The target is the RWD domain-containing protein from Torulaspora globosa.

Target sequence: MSEAAKNVPRKKLDGLQKGTQAKHVSGKQNKLRKRTKKKNNSVPPRTSQFNPEDAEQRDREINQCLHVLGNRSMKLFKKGTGVTSYGLNLDVKLPEKVAIKFILNVPHEYPRSPLQLQWRKSSSGDNLPREVTLQTIVRNFNYKARDMSLQRIPIVAQLNYLVYKAEDLATSGFKLIDRREREFFATFA

Starting binder: SADFKFTRSDFASLLRAKGYSAEQAREALDRLAAGEDDADPRSPLARARRRLEIYFGPDFAALLDRD

Backbone model:
Amino acid sequence: MSEAAKNVPRKKLDGLQKGTQAKHVSGKQNKLRKRTKKKNNSVPPRTSQFNPEDAEQRDREINQCLHVLGNRSMKLFKKGTGVTSYGLNLDVKLPEKVAIKFILNVPHEYPRSPLQLQWRKSSSGDNLPREVTLQTIVRNFNYKARDMSLQRIPIVAQLNYLVYKAEDLATSGFKLIDRREREFFATFA
Amino acid sequence: SADFKFTRSDFASLLRAKGYSAEQAREALDRLAAGEDDADPRSPLARARRRLEIYFGPDFAALLDRD
């Protein structure tokens, strides 16, 4: 058996110089703890565009949701590399309350990338709305979420919109309803 | 809605997101909790009520009266 020593260390200079500012937005913040994430090896121009205040606000909004909804209605489902997903169990109004399970995908760069909702095929009995209705709700919510996320509407308010406005979201005319709403607020004295 | 355990702070956070200062949001919520109304739909109070109704439902004011 050959045990030739071929242990030539490489990349230590390159890895050190290059990795100091990885995905971590270490710039302007007073929270030096974010710099400890520099393992991602991103170059400074990319990390200088990262906004750690958005990440902190996103985390606060998620904690707000968990507090308001409680663990029976909202649970961590999966942490991905660019998205954290939560299981939702919500009683949406259609027009009476119907328990529906969703997946809420929260991009790590939220609010630049909006929330994205998925419907879960978990039965709550024989009284679920038709699949086309649930798909329409999800599609129209994801349409509205683009606007709500850009406007920085708190995530808890976006989720309550889903619950309270599910009947509107279920219609093919939702975009017209949404446009009328926006026009109302665009009118100033 | 009835399923969410909202606090006054949750309503204020919506108004803050729509450009109200902390003081303006507090004042609007105080007036709405006191039952003030304004027939002019363009008034600041009516617009705050409409925003809260859209995202929290028409019965949000009942939650403002809780301890």

All structures and outcomes here are model predictions, and none has been checked by experiment.

## F4E/R51K

The binder's loop residue F4 nestles among the target's V68, L69, V156, L159, N160 and V163, while R51, in helix 3, rests on target F185. Is F4E/R51K likely to gain or lose affinity?

It is predicted to lose a lot, and no reliable pose emerges. Putting a charge into a greasy pocket is the likelier culprit, though both mutations could contribute.

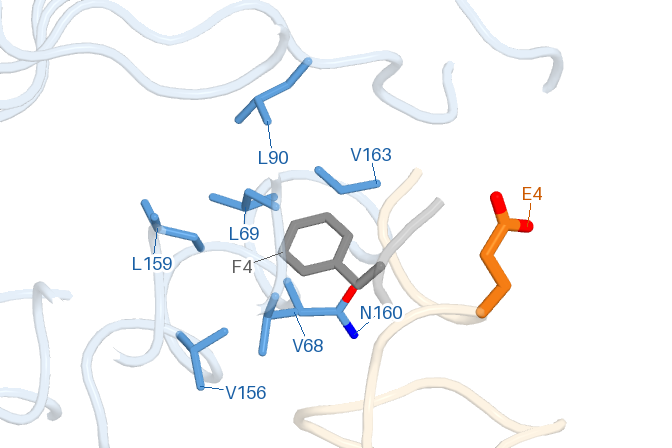
F4E laid onto the earlier pose near V68, L69 and V156, with the old side chain gray, the new one orange and target residues blue. These views use one predicted model apiece and draw its polar contacts as dashes; the text goes by what most predictions agree on, which may be fewer bonds.

## R31K/R50F

R31, in helix 2, has no lasting target contact, and R50, in helix 3, lies against the target's F184 and F185. Is R31K/R50F worth making?

Probably, since binding is predicted to improve, and this becomes the working design. K31 stays clear of the target and F50 keeps arginine's partners. A ring plausibly suits those phenylalanines better than a charge, although the pair is only tried together.

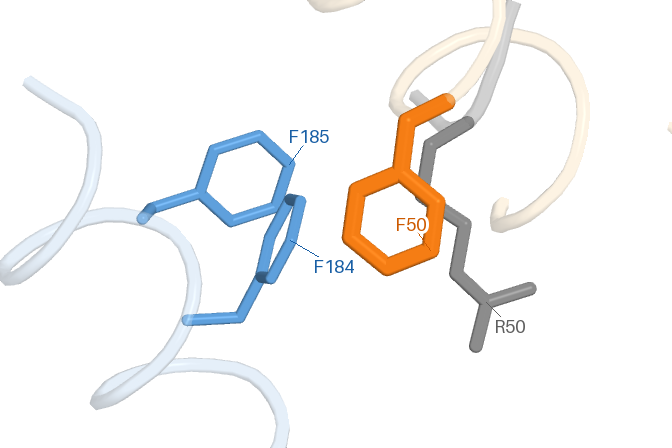
R50F beside target F184 and F185.

## D3V/P41I

In the binder's loops, D3 now grazes target V68 and P41 leans on target F188. Does D3V/P41I improve recognition?

No, predicted recognition is far worse. V3 still only grazes V68, I41 merely brushes target F184, and binder K5 loses its backbone hydrogen bond to V68. Proline's rigidity may have helped position its loop.

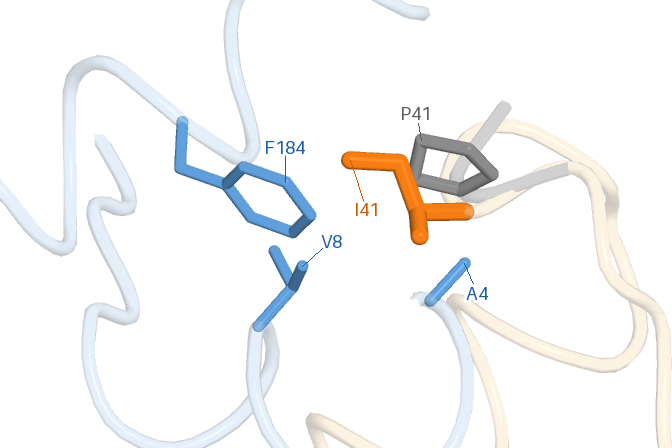
P41I near target F184, with the old binder laid onto the new pose.

## A2I/D10Q

The binder's A2 skims target D91, and D10, in helix 1, hydrogen-bonds to target Q64. Is binding diminished in A2I/D10Q?

Yes, sharply, in the prediction. I2 reaches the target's S73, L90 and D91, and Q10 meets V156, but the pose shifts. Hydrogen bonds from binder residues 5, 10 and 13 disappear, and the new contacts apparently cannot compensate.

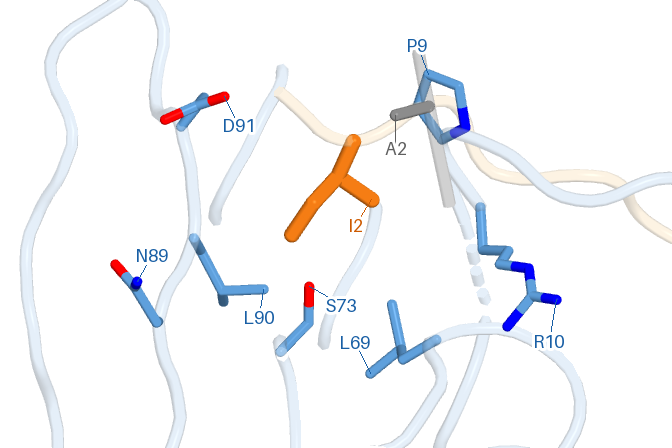
A2I near target S73, L90 and D91, with the old binder laid onto the new pose.

## F4E/P41M

F4 fills the target's pocket around V68 and V156, and P41 touches target F188. Would F4E/P41M be preferred over the working design?

No, it is predicted to bind far worse and has no dependable pose. F4E has now fared badly with different partners, suggesting that the pocket rejects a charge.

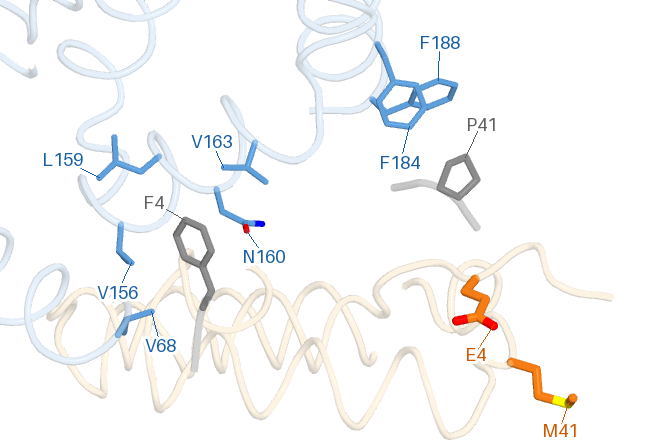
F4E/P41M laid onto the earlier pose, with target V68, V156, F184 and F188.

## S13L/R47I

S13, in helix 1, hydrogen-bonds to target Q64, and R47, in helix 3, to the backbone of target F188. Which way is S13L/R47I likely to move affinity?

Steeply down, the model says. L13 touches target P154 and I47 touches F188, but neither side chain can form a hydrogen bond, which probably explains the cost.

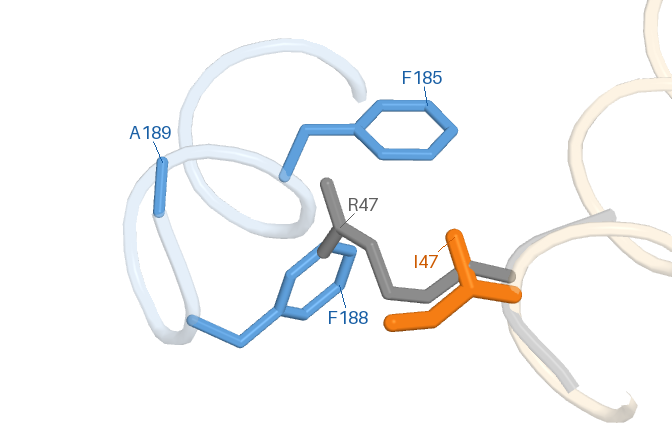
R47I with target F185, F188 and A189.

## D3Y/F4W

D3 sits at the edge of target V68, and F4 occupies the neighboring pocket. Is D3Y/F4W worth a try?

Probably not, as predicted binding falls heavily. Y3 finds no stable partner, while W4 keeps most pocket contacts but loses target V156. Tryptophan may be too bulky to seat as phenylalanine does.

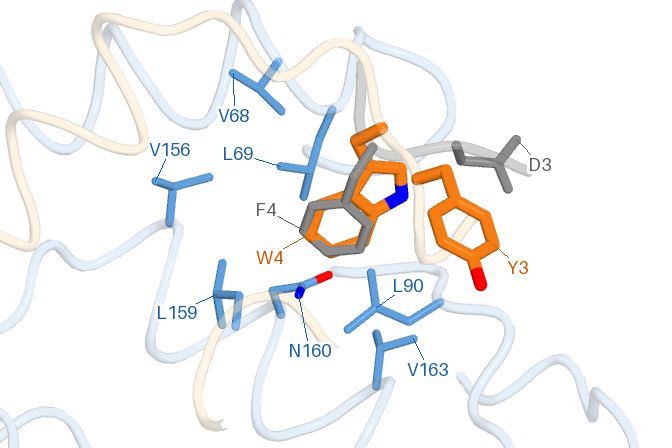
D3Y/F4W with target V68, L69, V156 and V163.

## D3L/S13N

D3 makes only glancing contact with target V68, while S13 hydrogen-bonds to target Q64. Does D3L/S13N recognize the target better?

No, the prediction is much poorer, with no trustworthy pose. Asparagine might not reproduce serine's short hydrogen bond, but leucine could also be responsible.

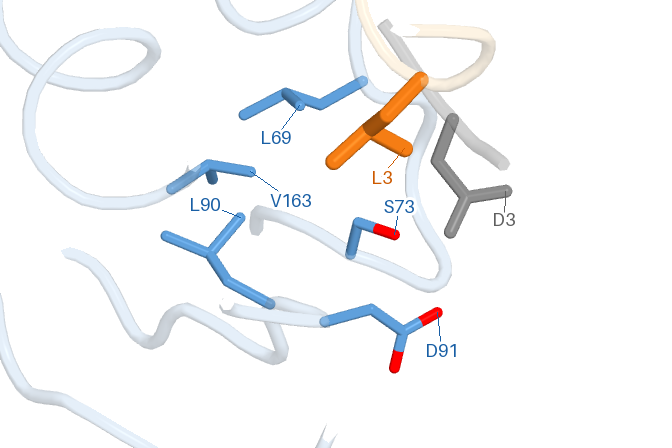
D3L with target L69, S73, L90 and D91.

## R47S/Y55H

R47 bonds to the target's F188 backbone. Y55, in helix 3, lies among target M148, I153, A157 and Y161, and its backbone hydrogen-bonds to N160. Does R47S/Y55H diminish binding?

Yes, a large loss is predicted, and the placement is uncertain. Serine probably lacks arginine's reach, and histidine offers less hydrophobic surface than tyrosine.

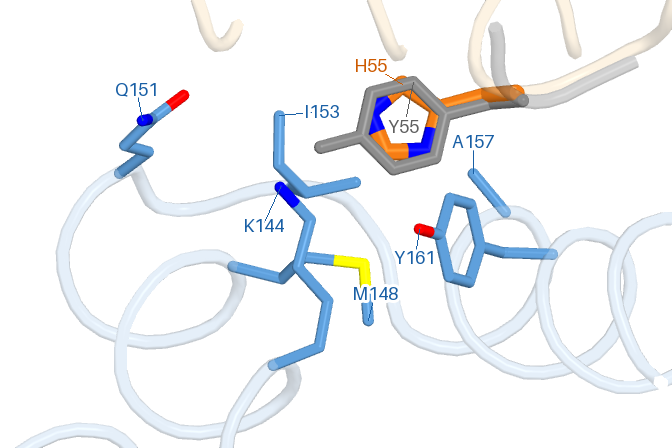
Y55H with target M148, I153, A157 and Y161.

## F50D/P58S

F50 sits against the target's F184 and F185, and P58, in a loop after helix 3, against Y164. Would F50D/P58S be the preferred binder?

No, the working design is predicted to bind far better, and the mutant has no convincing pose. Both mutations put small polar groups beside aromatic rings, probably sacrificing hydrophobic contact.

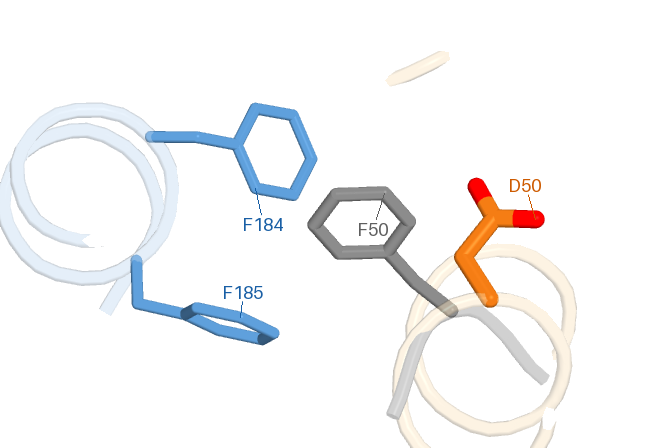
F50D laid onto the earlier pose beside target F184 and F185.

## D3Q/I54F

D3 hardly meets target V68, while I54, in helix 3, contacts target Y161, E181 and F185. Should D3Q/I54F gain or lose affinity?

A gain is predicted, making this the working design. Q3 settles against the target's L69, S73, L90 and D91, hydrogen-bonding to S73 and the backbones of N89 and D91. Its longer, neutral amide can both donate and accept hydrogen bonds, which seems to suit this site. F54 keeps isoleucine's partners and may also help by covering them more fully.

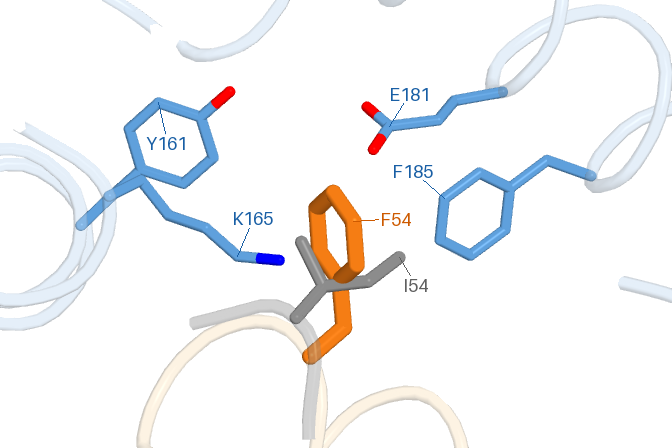
I54F with target Y161, E181 and F185.

## D10E/F56I

D10 touches and hydrogen-bonds to target Q64, and F56, in helix 3, covers target A157. Is D10E/F56I worth having?

Probably not: predicted binding drops steeply, and the model cannot place the mutant reliably. Glutamate may overshoot Q64, or branched isoleucine may fit poorly where a flat ring lay.

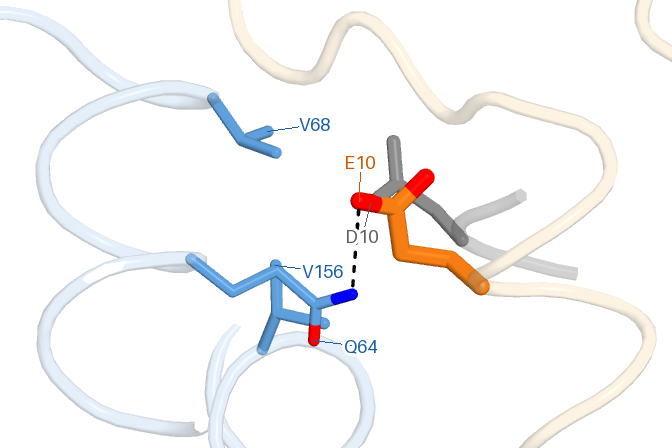
D10E with target Q64, V68 and V156.

## Q3L/Y55W

Q3 hydrogen-bonds to the target's S73, N89 and D91, while Y55 contacts M148, I153, N160 and Y161. Does Q3L/Y55W sharpen recognition?

No, it is predicted to worsen greatly. L3 leaves the polar site for target V163, and binder K5 and S13 lose their hydrogen bonds. W55 keeps tyrosine's contacts and adds target A157, so the missing amide is the stronger suspect.

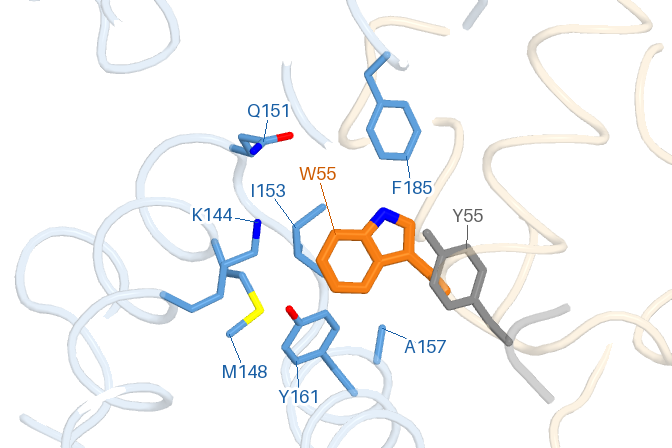
Y55W with target M148, I153, A157 and Y161.

## Q24E/R51N

Q24, in helix 2, makes no persistent target contact, and R51 now only brushes target F185. Is binding weakened in Q24E/R51N?

No, it is predicted to strengthen, and this becomes the working design. Neither new residue steadily touches the target, and binder F54 even loses F185, so the contacts do not explain the gain.

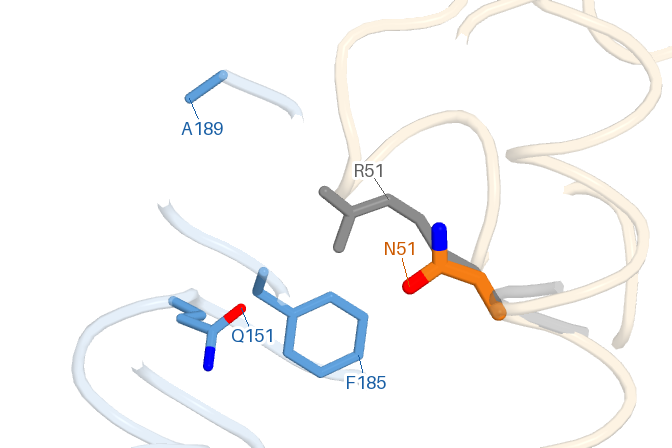
R51N with target Q151, F185 and A189.

## Q3E/R42H

Q3 holds its hydrogen bonds to target S73, N89 and D91, and loop residue R42 rests on target F188. Would Q3E/R42H be favored over the working design?

No, it is predicted to bind less well. H42 keeps F188, but E3 withdraws and just skims target V68, while binder A2 picks up L90 and D91. Glutamate has glutamine's length but cannot donate hydrogen bonds, and D91 may repel it.

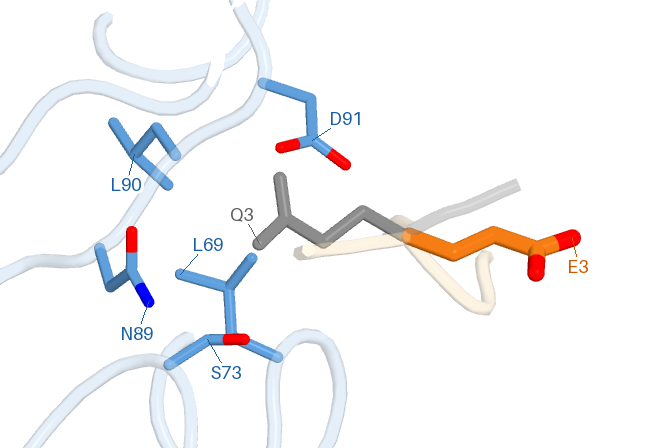
Q3E with target S73, N89, L90 and D91.

## R47Y/Y55R

R47 bonds to the target's F188 backbone, and Y55 lies against M148, I153 and Y161. Is R47Y/Y55R likely to raise or lower affinity?

It is expected to lower it greatly. The pose shifts, and Y47 trades the hydrogen bond for contact with target F185 and F188. R55 loses M148 and I153 and approaches target K144, where like charges probably repel.

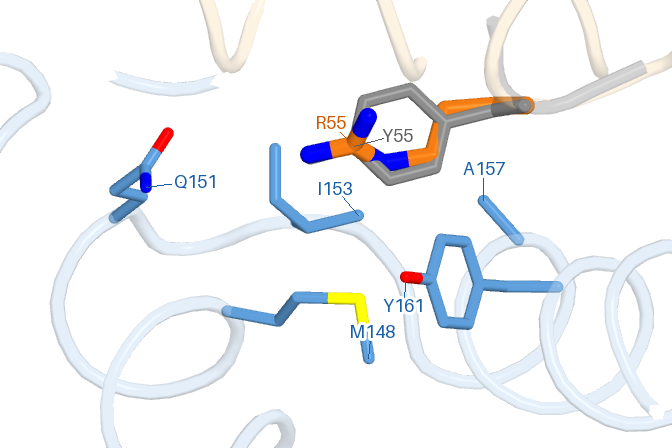
Y55R near target M148, I153 and Y161, with the old binder laid onto the new pose.

## K5R/A17L

Loop residue K5 forms a backbone hydrogen bond with target V68, and A17, in helix 1, lightly touches target Q151, R152 and P154. Is K5R/A17L worthwhile?

Probably not, since predicted binding falls a long way. R5 keeps the bond and L17 presses on R152 and P154, but binder L14, R42 and F54 all lose contacts. Leucine's bulk may nudge the binder out of place.

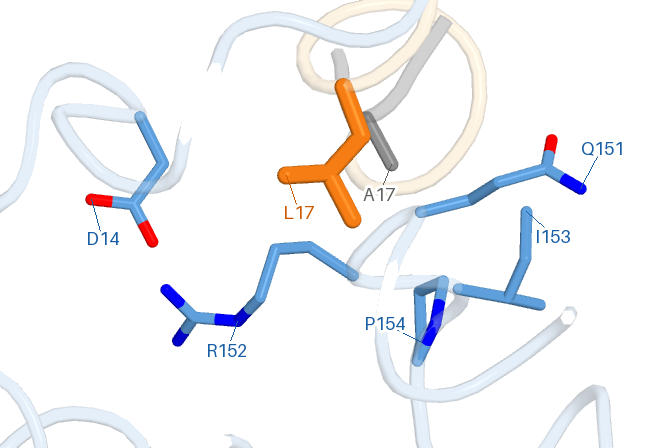
A17L with target Q151, R152 and P154.

## What the target wants

The best design carries D3Q, Q24E, R31K, R50F, R51N and I54F. It is predicted to bind far better than the start, with a confidently modelled interface.

Final binder: SAQFKFTRSDFASLLRAKGYSAEEAREALDKLAAGEDDADPRSPLARARFNLEFYFGPDFAALLDRD

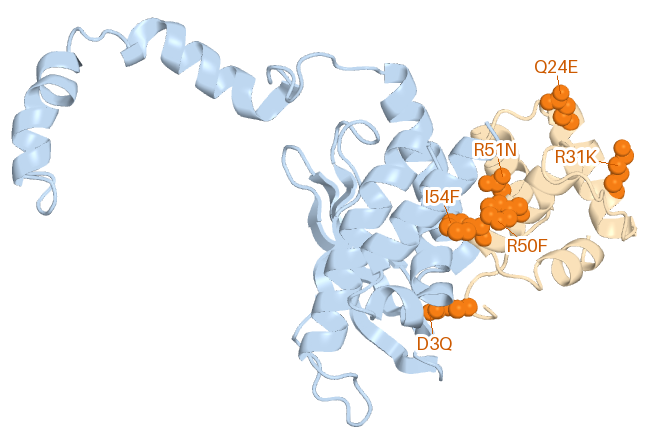
The final complex, with the target pale blue, the binder pale orange and side chains that differ from the start as orange spheres.

Because the mutations come in pairs, preferences at single positions are inferences. In the binder's opening loop, the predictions favor a neutral amide, Q3, for the target's S73, N89 and D91, and F4 for the hydrophobic pocket around V68 and V156, with F6 alongside and K5's backbone bonded to V68. In helix 1, they favor short polar D10 and S13 facing target Q64, L14 against I153, and a small residue at position 17.

In helix 3, they favor aromatics: F50 against target F185, F54 and Y55 around Y161, and F56 over A157. The binder's R47 reaches the F188 backbone, P41 and R42 flank that residue, and P58 meets target Y164.

The predictions argue against charge at binder positions 4 and 55, aspartate at 50, extra bulk at 4 and 17, and trading hydrogen bonds for hydrophobic contact at 3, 13 and 47.